The starting design is a nanobody set against bS6, a small ribosomal subunit protein from Eubacteriales.

Target: MNKYELVYVLSTTQGDEAVAAASEKVQALVASKGTVTNVEEWGRRKLAYEIRDEKEGFYVVVNFEAAADAPYEIDRILKINEDVLRYLLIRKDN

Starting binder: QVQLQESGGGSVQPGGSLTLSCAASGYIFFTASLGWFRQAPGKENEGVAAIGWNGGSTTYADSVKGRFTISRDNAKDTVYLRMNSLKPEDTAIYYCASEGFNKRDGFSFGYWGQGTQVTVSS

A model of the two together, with the target as the first chain:
């Protein structure tokens, strides 16, 4: 079991309910592959640069523990999720 | 933990070429932008080139455009800087950097290598 941190940035163009639904889906994905230990919503923030012509995103940080193959599957699924503008997945177990 | 190690530095004559490599270790899910920075003696760090996680978005300092090329090979967890037509003013320690994340700053270049020396002189 390793410790991981995932930050993801959701598109805000479809409104608050769509953001909440998208966030629930990402959290369910992480929970299906490991054990979520913390979730922190940072909220709406300006992006340092535009992504898909969007200047804002909704930031969420998830800490979780999983076997070594789980974060690979999370990466594969997130890279095709149209609601996720950006994400960063880092191993934290040192 | 993301760790970065540069290689490929050395001494060349003006007009010469070098290719720098930066290997990431602990990088299983490396979804960050990566960049090369340099610090000449007595000067501040300056950005040289950056590349997005998908390889499609590249940026360059004006002083190196047309001469330097950044690329990445995600299967090998490696980023490259191909440097052509080198000039004495390109002499510097070159650092590989990767985007990181923290609550205060959000996304920023937070992981750095130890640097590799590039010297251009006759």
């Amino acid at each position: 079991m390793n410790k991981y941190e995932l930050v993801y940035v959701l598109s805000t163009t479809q409104g608050d309910e769509a953001v909440a639904a998208a966030s629930e889906k990402v959290q369910a994905l992480v929970a299906s592959k490991g054990t979520v230990t913390n979730v922190e919503e940072w909220g709406r923030r300006k992006l340092a640069y535009e992504i898909r012509d969007e200047k804002e995103g909704f930031y969420v940080v998830v800490n979780f523990e999983a076997a070594a193959d789980a974060p690979y599957e999370i990466d594969r699924i997130l890279k095709i999720n149209e609601d996720v503008l950006r994400y960063l997945l880092i191993r934290k177990d040192n | 933990q993301v760790q970065l190690q540069e290689s490929g530095g050395g001494s060349v004559q003006p007009g010469g070429s070098l290719t720098l490599s930066c290997a990431a270790s602990g990088y299983i899910f490396f979804t960050a932008s990566l960049g090369w920075f340099r610090q000449a003696p007595g000067k501040e760090n300056e950005g040289v080139a950056a590349i997005g996680w998908n390889g499609g978005s590249t940026t360059y300092a004006d002083s190196v455009k047309g001469r330097f090329t950044i690329s990445r090979d995600n299967a090998k967890d490696t980023v490259y800087l191909r440097m052509n037509s080198l000039k004495p003013e390109d002499t510097a320690i070159y650092y590989c950097a990767s985007e990181g994340f923290n609550k205060r700053d959000g996304f920023s270049f937070g992981y750095w290598g130890q640097g590799t020396q590039v010297t251009v002189s006759s």

Numbering runs sequentially along each chain, not by an antibody scheme. All structures and binding effects here are computed, not measured.

The binder lies on the target's strands. In CDR1, F29 packs on target L89, while T31 touches target Y87 and hydrogen-bonds to the L89 backbone. In CDR3, F101 covers target V7, W42 and Y59, F107 covers target V9, R86 and L88, and Y111 meets target I90. Binder E99 and K103 form salt bridges with target R86 and E40, respectively.

Each mutation changes the binder, and each mutant is built from and compared with the incumbent, the best design so far.

## Mutant 1

Problem: Imagine the incumbent with E to K at position 99. How would its affinity compare?

Solution: Lower predicted affinity. E99 pairs with target R86, and with lysine no reliable pose emerges. Facing one positive charge with another is the likely cause.

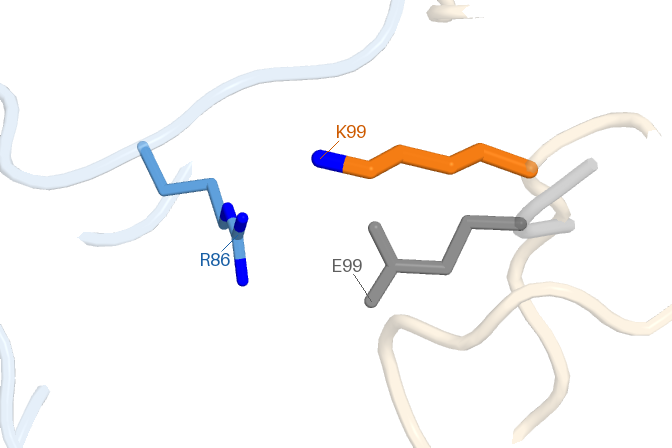
E to K at position 99 beside target R86, with the old side chain gray, the new orange and target residues blue. Dashes in these pictures mark polar contacts in a single prediction; some don't hold up in repeat predictions, and the text doesn't count them.

## Mutant 2

Problem: Are T to L at position 31 and A to Q at position 32 a gain or a loss together?

Solution: Seemingly a loss, as modelled. T31 contacts target Y87 and L89, while A32 grazes target R86 and L88. The mutant cannot be placed with confidence. Either larger side chain might crowd this strand.

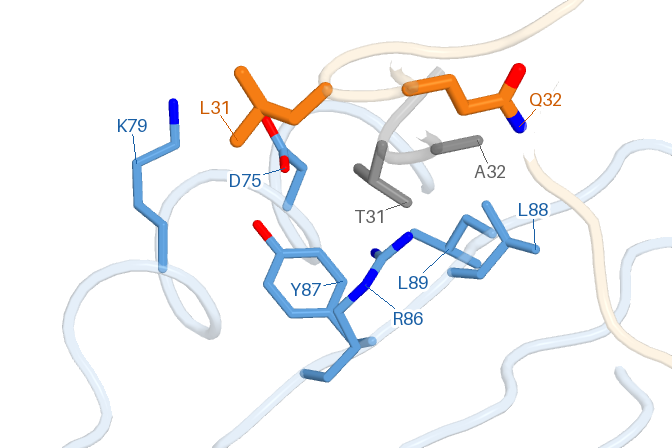
The mutations at positions 31 and 32, with target R86, Y87, L88 and L89.

## Mutant 3

Problem: Do W to T at position 53 and F to Q at position 107 sacrifice binding strength?

Solution: Yes, predicted strength drops. W53, in CDR2, only brushes target R86, whereas F107 covers a largely hydrophobic patch. The pose becomes uncertain. Losing F107's ring is a plausible cause, but is not tested alone.

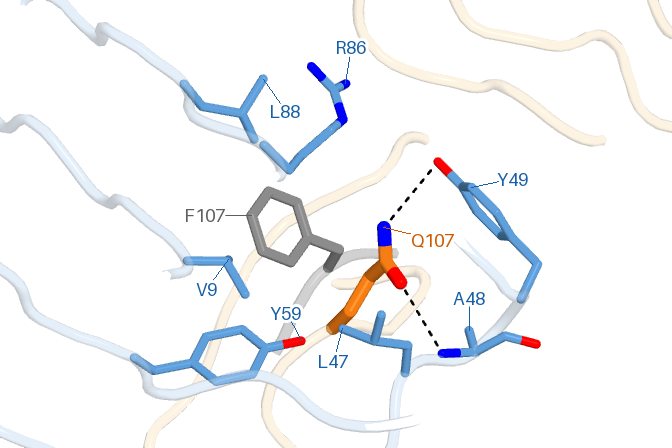
F to Q at position 107, with target V9, Y59, R86 and L88.

## Mutant 4

Problem: Gain, loss or no change from G to A at position 26 and F to H at position 30?

Solution: A large predicted gain. G26 hardly reaches target R91, but A26 makes a backbone-to-backbone hydrogen bond with it. F30 has no lasting contact, but H30 packs against and hydrogen-bonds to the target's helical D75, a natural partner for its polar ring. Binder V2 also gains target I90, and binder I28 gains target P71 and Y72. The mutations share the credit, and this mutant becomes the incumbent.

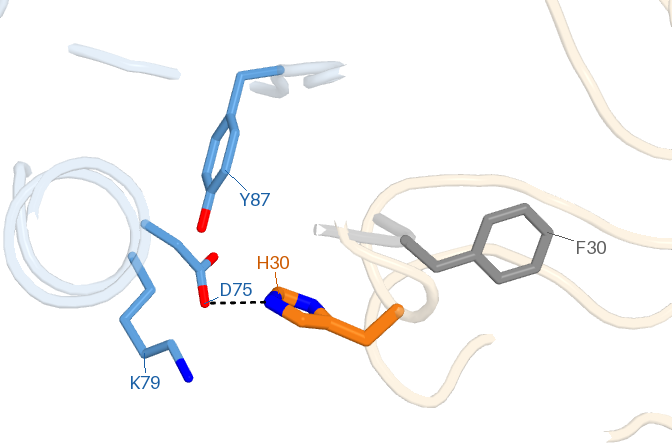
F to H at position 30, with target D75, K79 and Y87.

## Mutant 5

Problem: What does G to L at position 106 do to affinity?

Solution: It reduces predicted affinity. The glycine makes no steady contact, while leucine reaches target W42, R45 and Y59. Added contact is not enough, perhaps because CDR3 needs glycine's flexibility here.

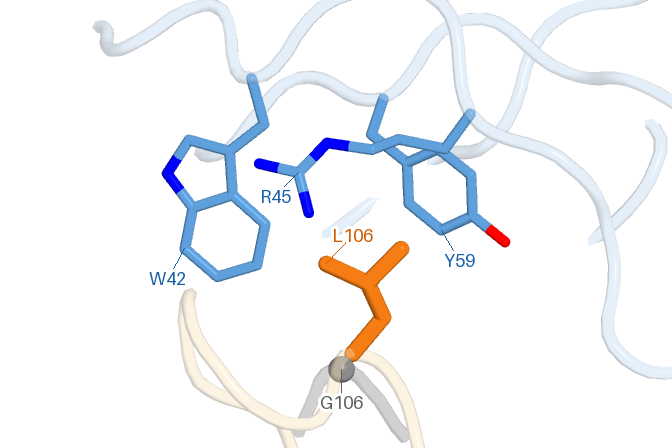
G to L at position 106, with target W42, R45 and Y59.

## Mutant 6

Problem: Would K to F at position 103 strengthen the grip?

Solution: No, the modelled grip is far weaker. K103 lies along target W42 and ends in a charge that pairs with target E40. Phenylalanine cannot supply that charge, which may be why no dependable pose remains.

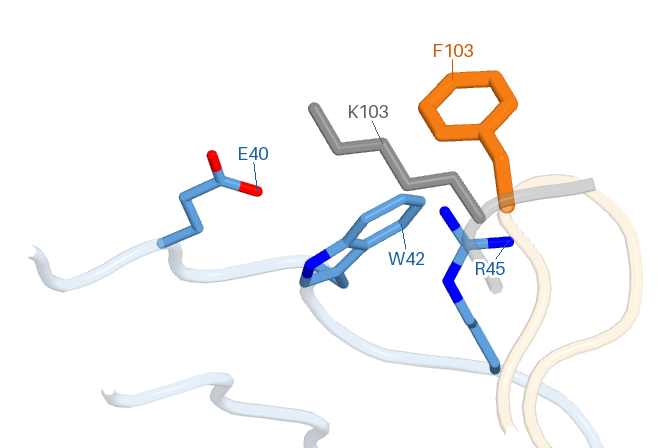
K to F at position 103, with target E40, W42 and R45.

## Mutant 7

Problem: Suppose the only difference is S to Q at position 33. How would affinity compare?

Solution: It is predicted to be lower. S33 has no steady partner, and glutamine merely grazes target R86. Meanwhile binder A26 loses its bond to target R91, and binder W53 leaves target I51. The longer side chain may shift the neighbouring loops.

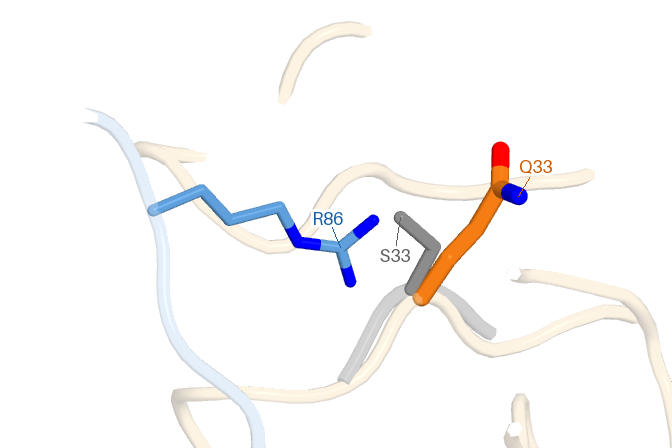
S to Q at position 33, with target R86.

## Mutant 8

Problem: Would you call F to Y at position 101 with K to N at position 103 a gain or a loss?

Solution: A large loss in the prediction. F101 sits among target V7, W42, Y59 and V61, where a hydroxyl may be unwelcome, and asparagine cannot replace K103's salt bridge to target E40. No convincing pose forms, and either mutation could be responsible.

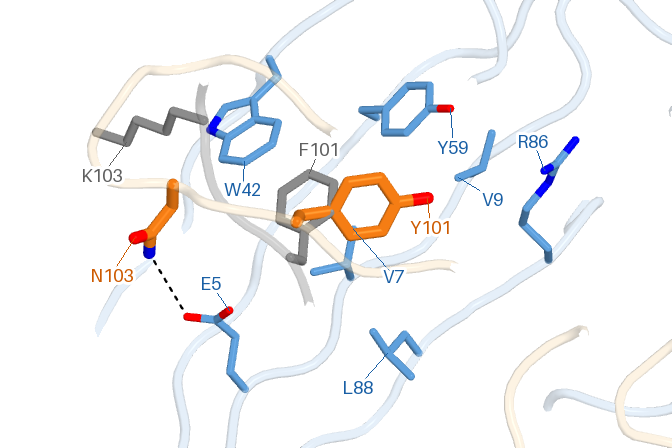
The mutations at positions 101 and 103, with target V7, W42 and Y59.

## Mutant 9

Problem: Do I to L at position 28 and Y to F at position 111 sacrifice strength?

Solution: No, computed strength is about the same. Like isoleucine, L28 packs on target P71, Y72, D75 and L89 and bonds to the L89 backbone. F111 still meets target I90. Similar side chains appear to do the same jobs, and the incumbent stays.

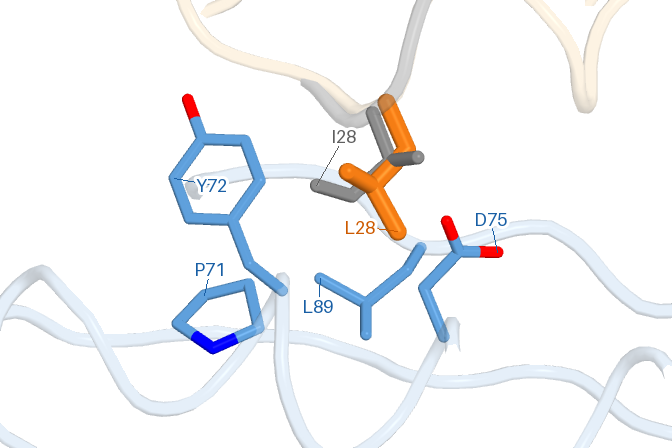
I to L at position 28, with target P71, Y72, D75 and L89.

## Mutant 10

Problem: Gain, loss or no change from G to M at position 106?

Solution: A large predicted loss. Replacing the contact-free glycine leaves the binder without a credible pose. As with leucine, the loop may have trouble accommodating a bulky side chain.

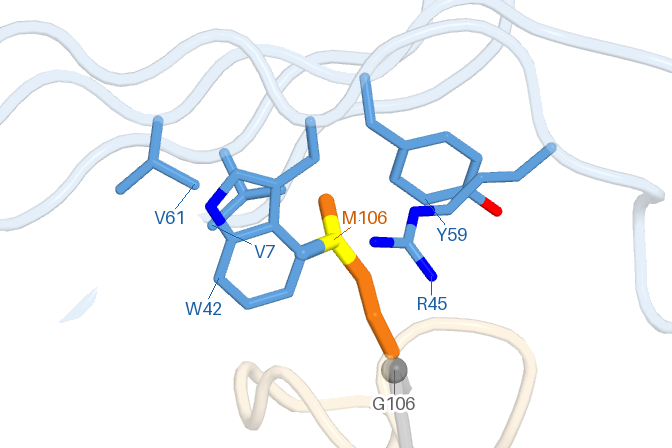
G to M at position 106, with target W42, R45 and Y59.

## Mutant 11

Problem: What do W to Q at position 53 and K to L at position 103 do to affinity?

Solution: They sharply reduce predicted affinity. In the incumbent, W53 hydrogen-bonds to target Y49 and packs on I51 and R86, whereas glutamine just brushes target Y87. L103 keeps target W42 but loses the salt bridge. Binder Q1, V2 and A26 also lose their contacts with target D93, I90 and R91. Both mutations could contribute.

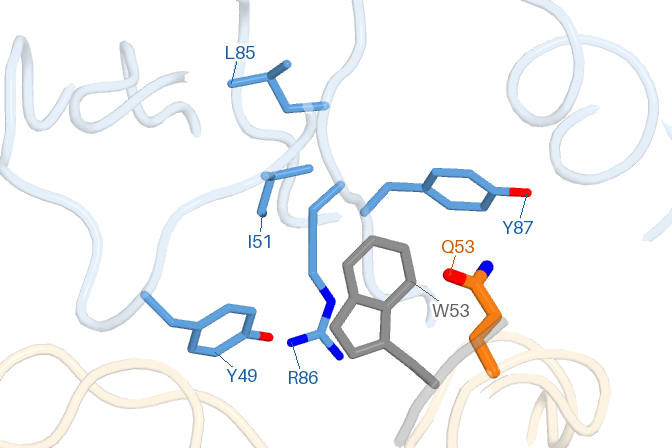
W to Q at position 53, with target Y49, I51, R86 and Y87.

## Mutant 12

Problem: Would F to W at position 107 tighten the grip?

Solution: No, it is predicted to weaken greatly. Tryptophan keeps phenylalanine's contacts with target V7, V9, Y59, R86 and L88, adding Y87 and a hydrogen bond to Y59. Yet binder Q1, V2 and W53 lose contacts elsewhere. The larger ring may push the whole binder out of position.

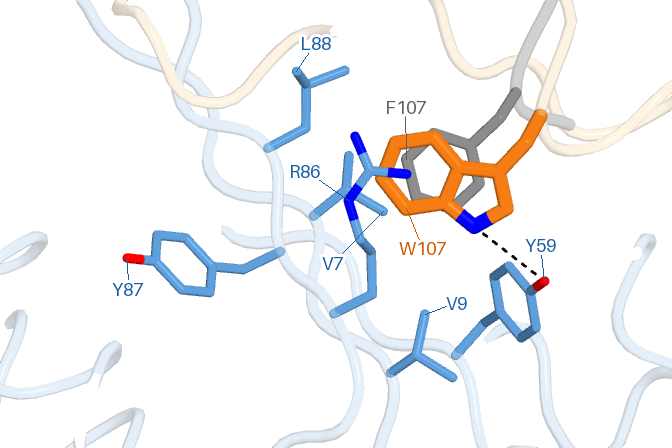
F to W at position 107, with target V7, V9, Y59, R86, Y87 and L88.

## Mutant 13

Problem: Picture the incumbent with S to T at position 108. How would its affinity compare?

Solution: Higher predicted affinity, making this the new incumbent. Neither residue touches the target steadily, so contacts do not explain the result. Threonine's branched side chain might steady CDR3.

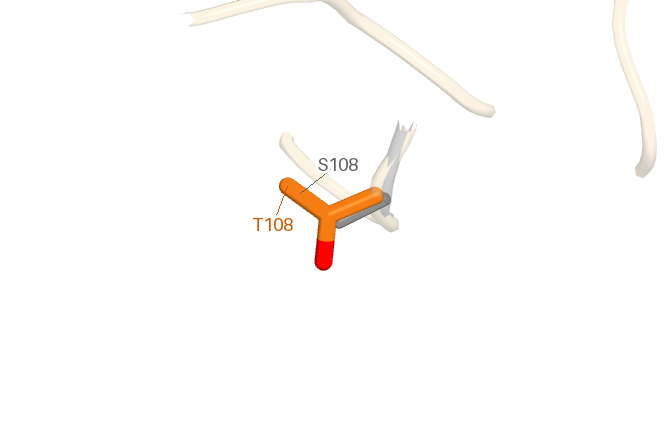
S to T at position 108, with no target residue near enough to draw.

## Mutant 14

Problem: Are F to W at position 101 and F to E at position 107 a gain or a loss?

Solution: Seemingly a large loss, as computed. E107 hydrogen-bonds to target Y59 and the A48 backbone but gives up V7, V9, R86 and L88. W101 spreads onto target V9, R86 and L88 and leaves V61, while binder T31 loses target R86 and L88. Polar bonds may be poor compensation for disturbing the paired phenylalanines.

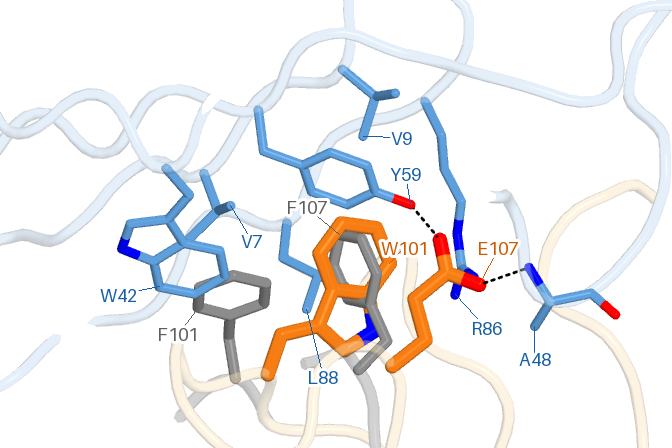
The mutations at positions 101 and 107, with target V7, V9, A48, Y59, R86 and L88.

## Mutant 15

Problem: With T108 in place, does G to L at position 106 sacrifice strength?

Solution: Yes, a great deal of predicted strength. Leucine again adds contacts with target W42, R45 and Y59, but binder Q1 loses its bond to target D93, and binder H30 stops packing on target D75. Bulk here seems to unsettle distant contacts.

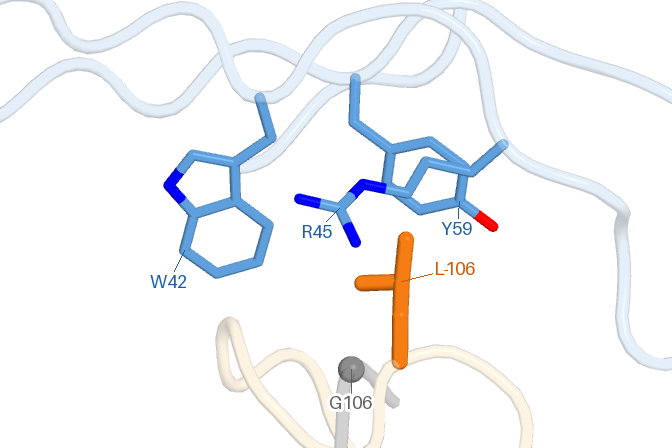
G to L at position 106, with target W42, R45 and Y59.

## Mutant 16

Problem: Gain, loss or no change from T to L at position 31 and Y to F at position 111?

Solution: Essentially no predicted change, so the incumbent stays. L31 keeps the backbone bond to target R86 and packing on Y87 and L88, and F111 keeps target I90. Binder F101 trades target Y59 for E5, L88 and I90, while binder I28 and H30 lose some packing. Leucine's acceptability here casts suspicion on Q32 in mutant 2, although the backgrounds differ.

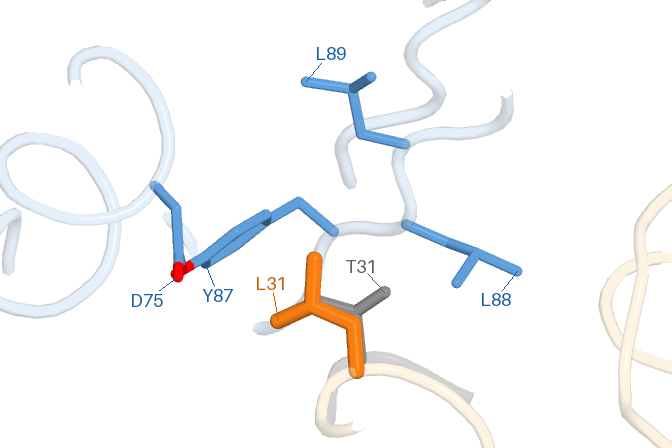
T to L at position 31, with target D75, Y87, L88 and L89.

## Mutant 17

Problem: What does Y to M at position 27 do to affinity?

Solution: It raises predicted affinity, and the mutant becomes the incumbent. Both residues pack on target I90, so the contacts offer no clear reason. Flexible methionine may fit that branched side chain more comfortably.

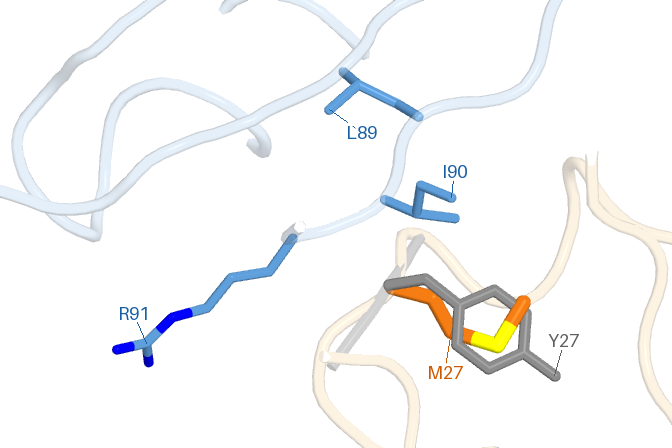
Y to M at position 27, with target L89, I90 and R91.

## Mutant 18

Problem: Would A to G at position 26 with G to L at position 106 strengthen the grip?

Solution: No, the predicted grip is much weaker. G26 keeps the backbone bond to target R91 but loses alanine's packing. L106 again meets target W42, R45 and Y59, binder F101 trades target Y59 for E5 and L88, and binder K103 gains a backbone bond to target R45. Leucine's earlier losses make it the likelier cause, though alanine's removal may contribute.

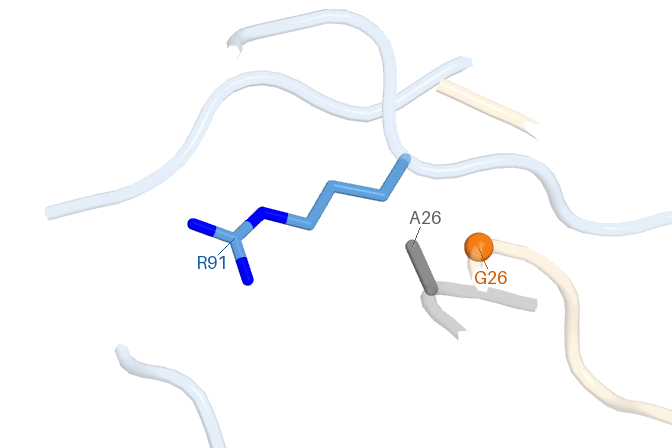
A to G at position 26, with target R91.

## The overall best

Mutant 17 is the best design, with a confidently modelled interface and far better predicted binding than the start. It carries A26, M27, H30 and T108.

Final binder: QVQLQESGGGSVQPGGSLTLSCAASAMIFHTASLGWFRQAPGKENEGVAAIGWNGGSTTYADSVKGRFTISRDNAKDTVYLRMNSLKPEDTAIYYCASEGFNKRDGFTFGYWGQGTQVTVSS

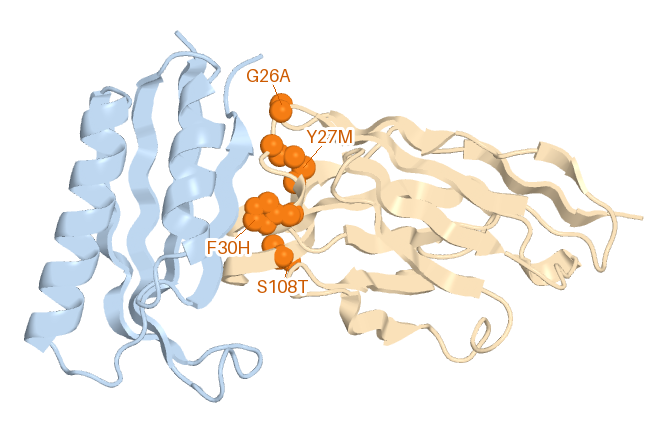
The final complex, with the target pale blue, the binder pale orange and changed side chains as orange spheres.

## What this target wants

The predictions favor a binder whose CDR1 and N-terminus follow the target's backbone from R86 to D93. Binder A26 and H30 work well together, reaching target R91 and D75. Methionine suits binder position 27, positions 28 and 31 tolerate leucine, and position 111 accepts tyrosine or phenylalanine.

On the target's hydrophobic sheet, they favor phenylalanines at binder positions 101 and 107, flanked by an acid at 99 for target R86 and a lysine at 103 for target E40. W53 is worth keeping against target Y49 and I51, though it is never changed alone. Threonine is preferred to serine at binder position 108.

They disfavor reversing the binder's charge at 99, removing it at 103, enlarging G106 or S33, and putting tryptophan at 107. Mutants with a polar residue at 107 also fare worse, though each carries a second mutation. An added local contact is no guarantee of better predicted binding, especially when the rest of the interface loosens.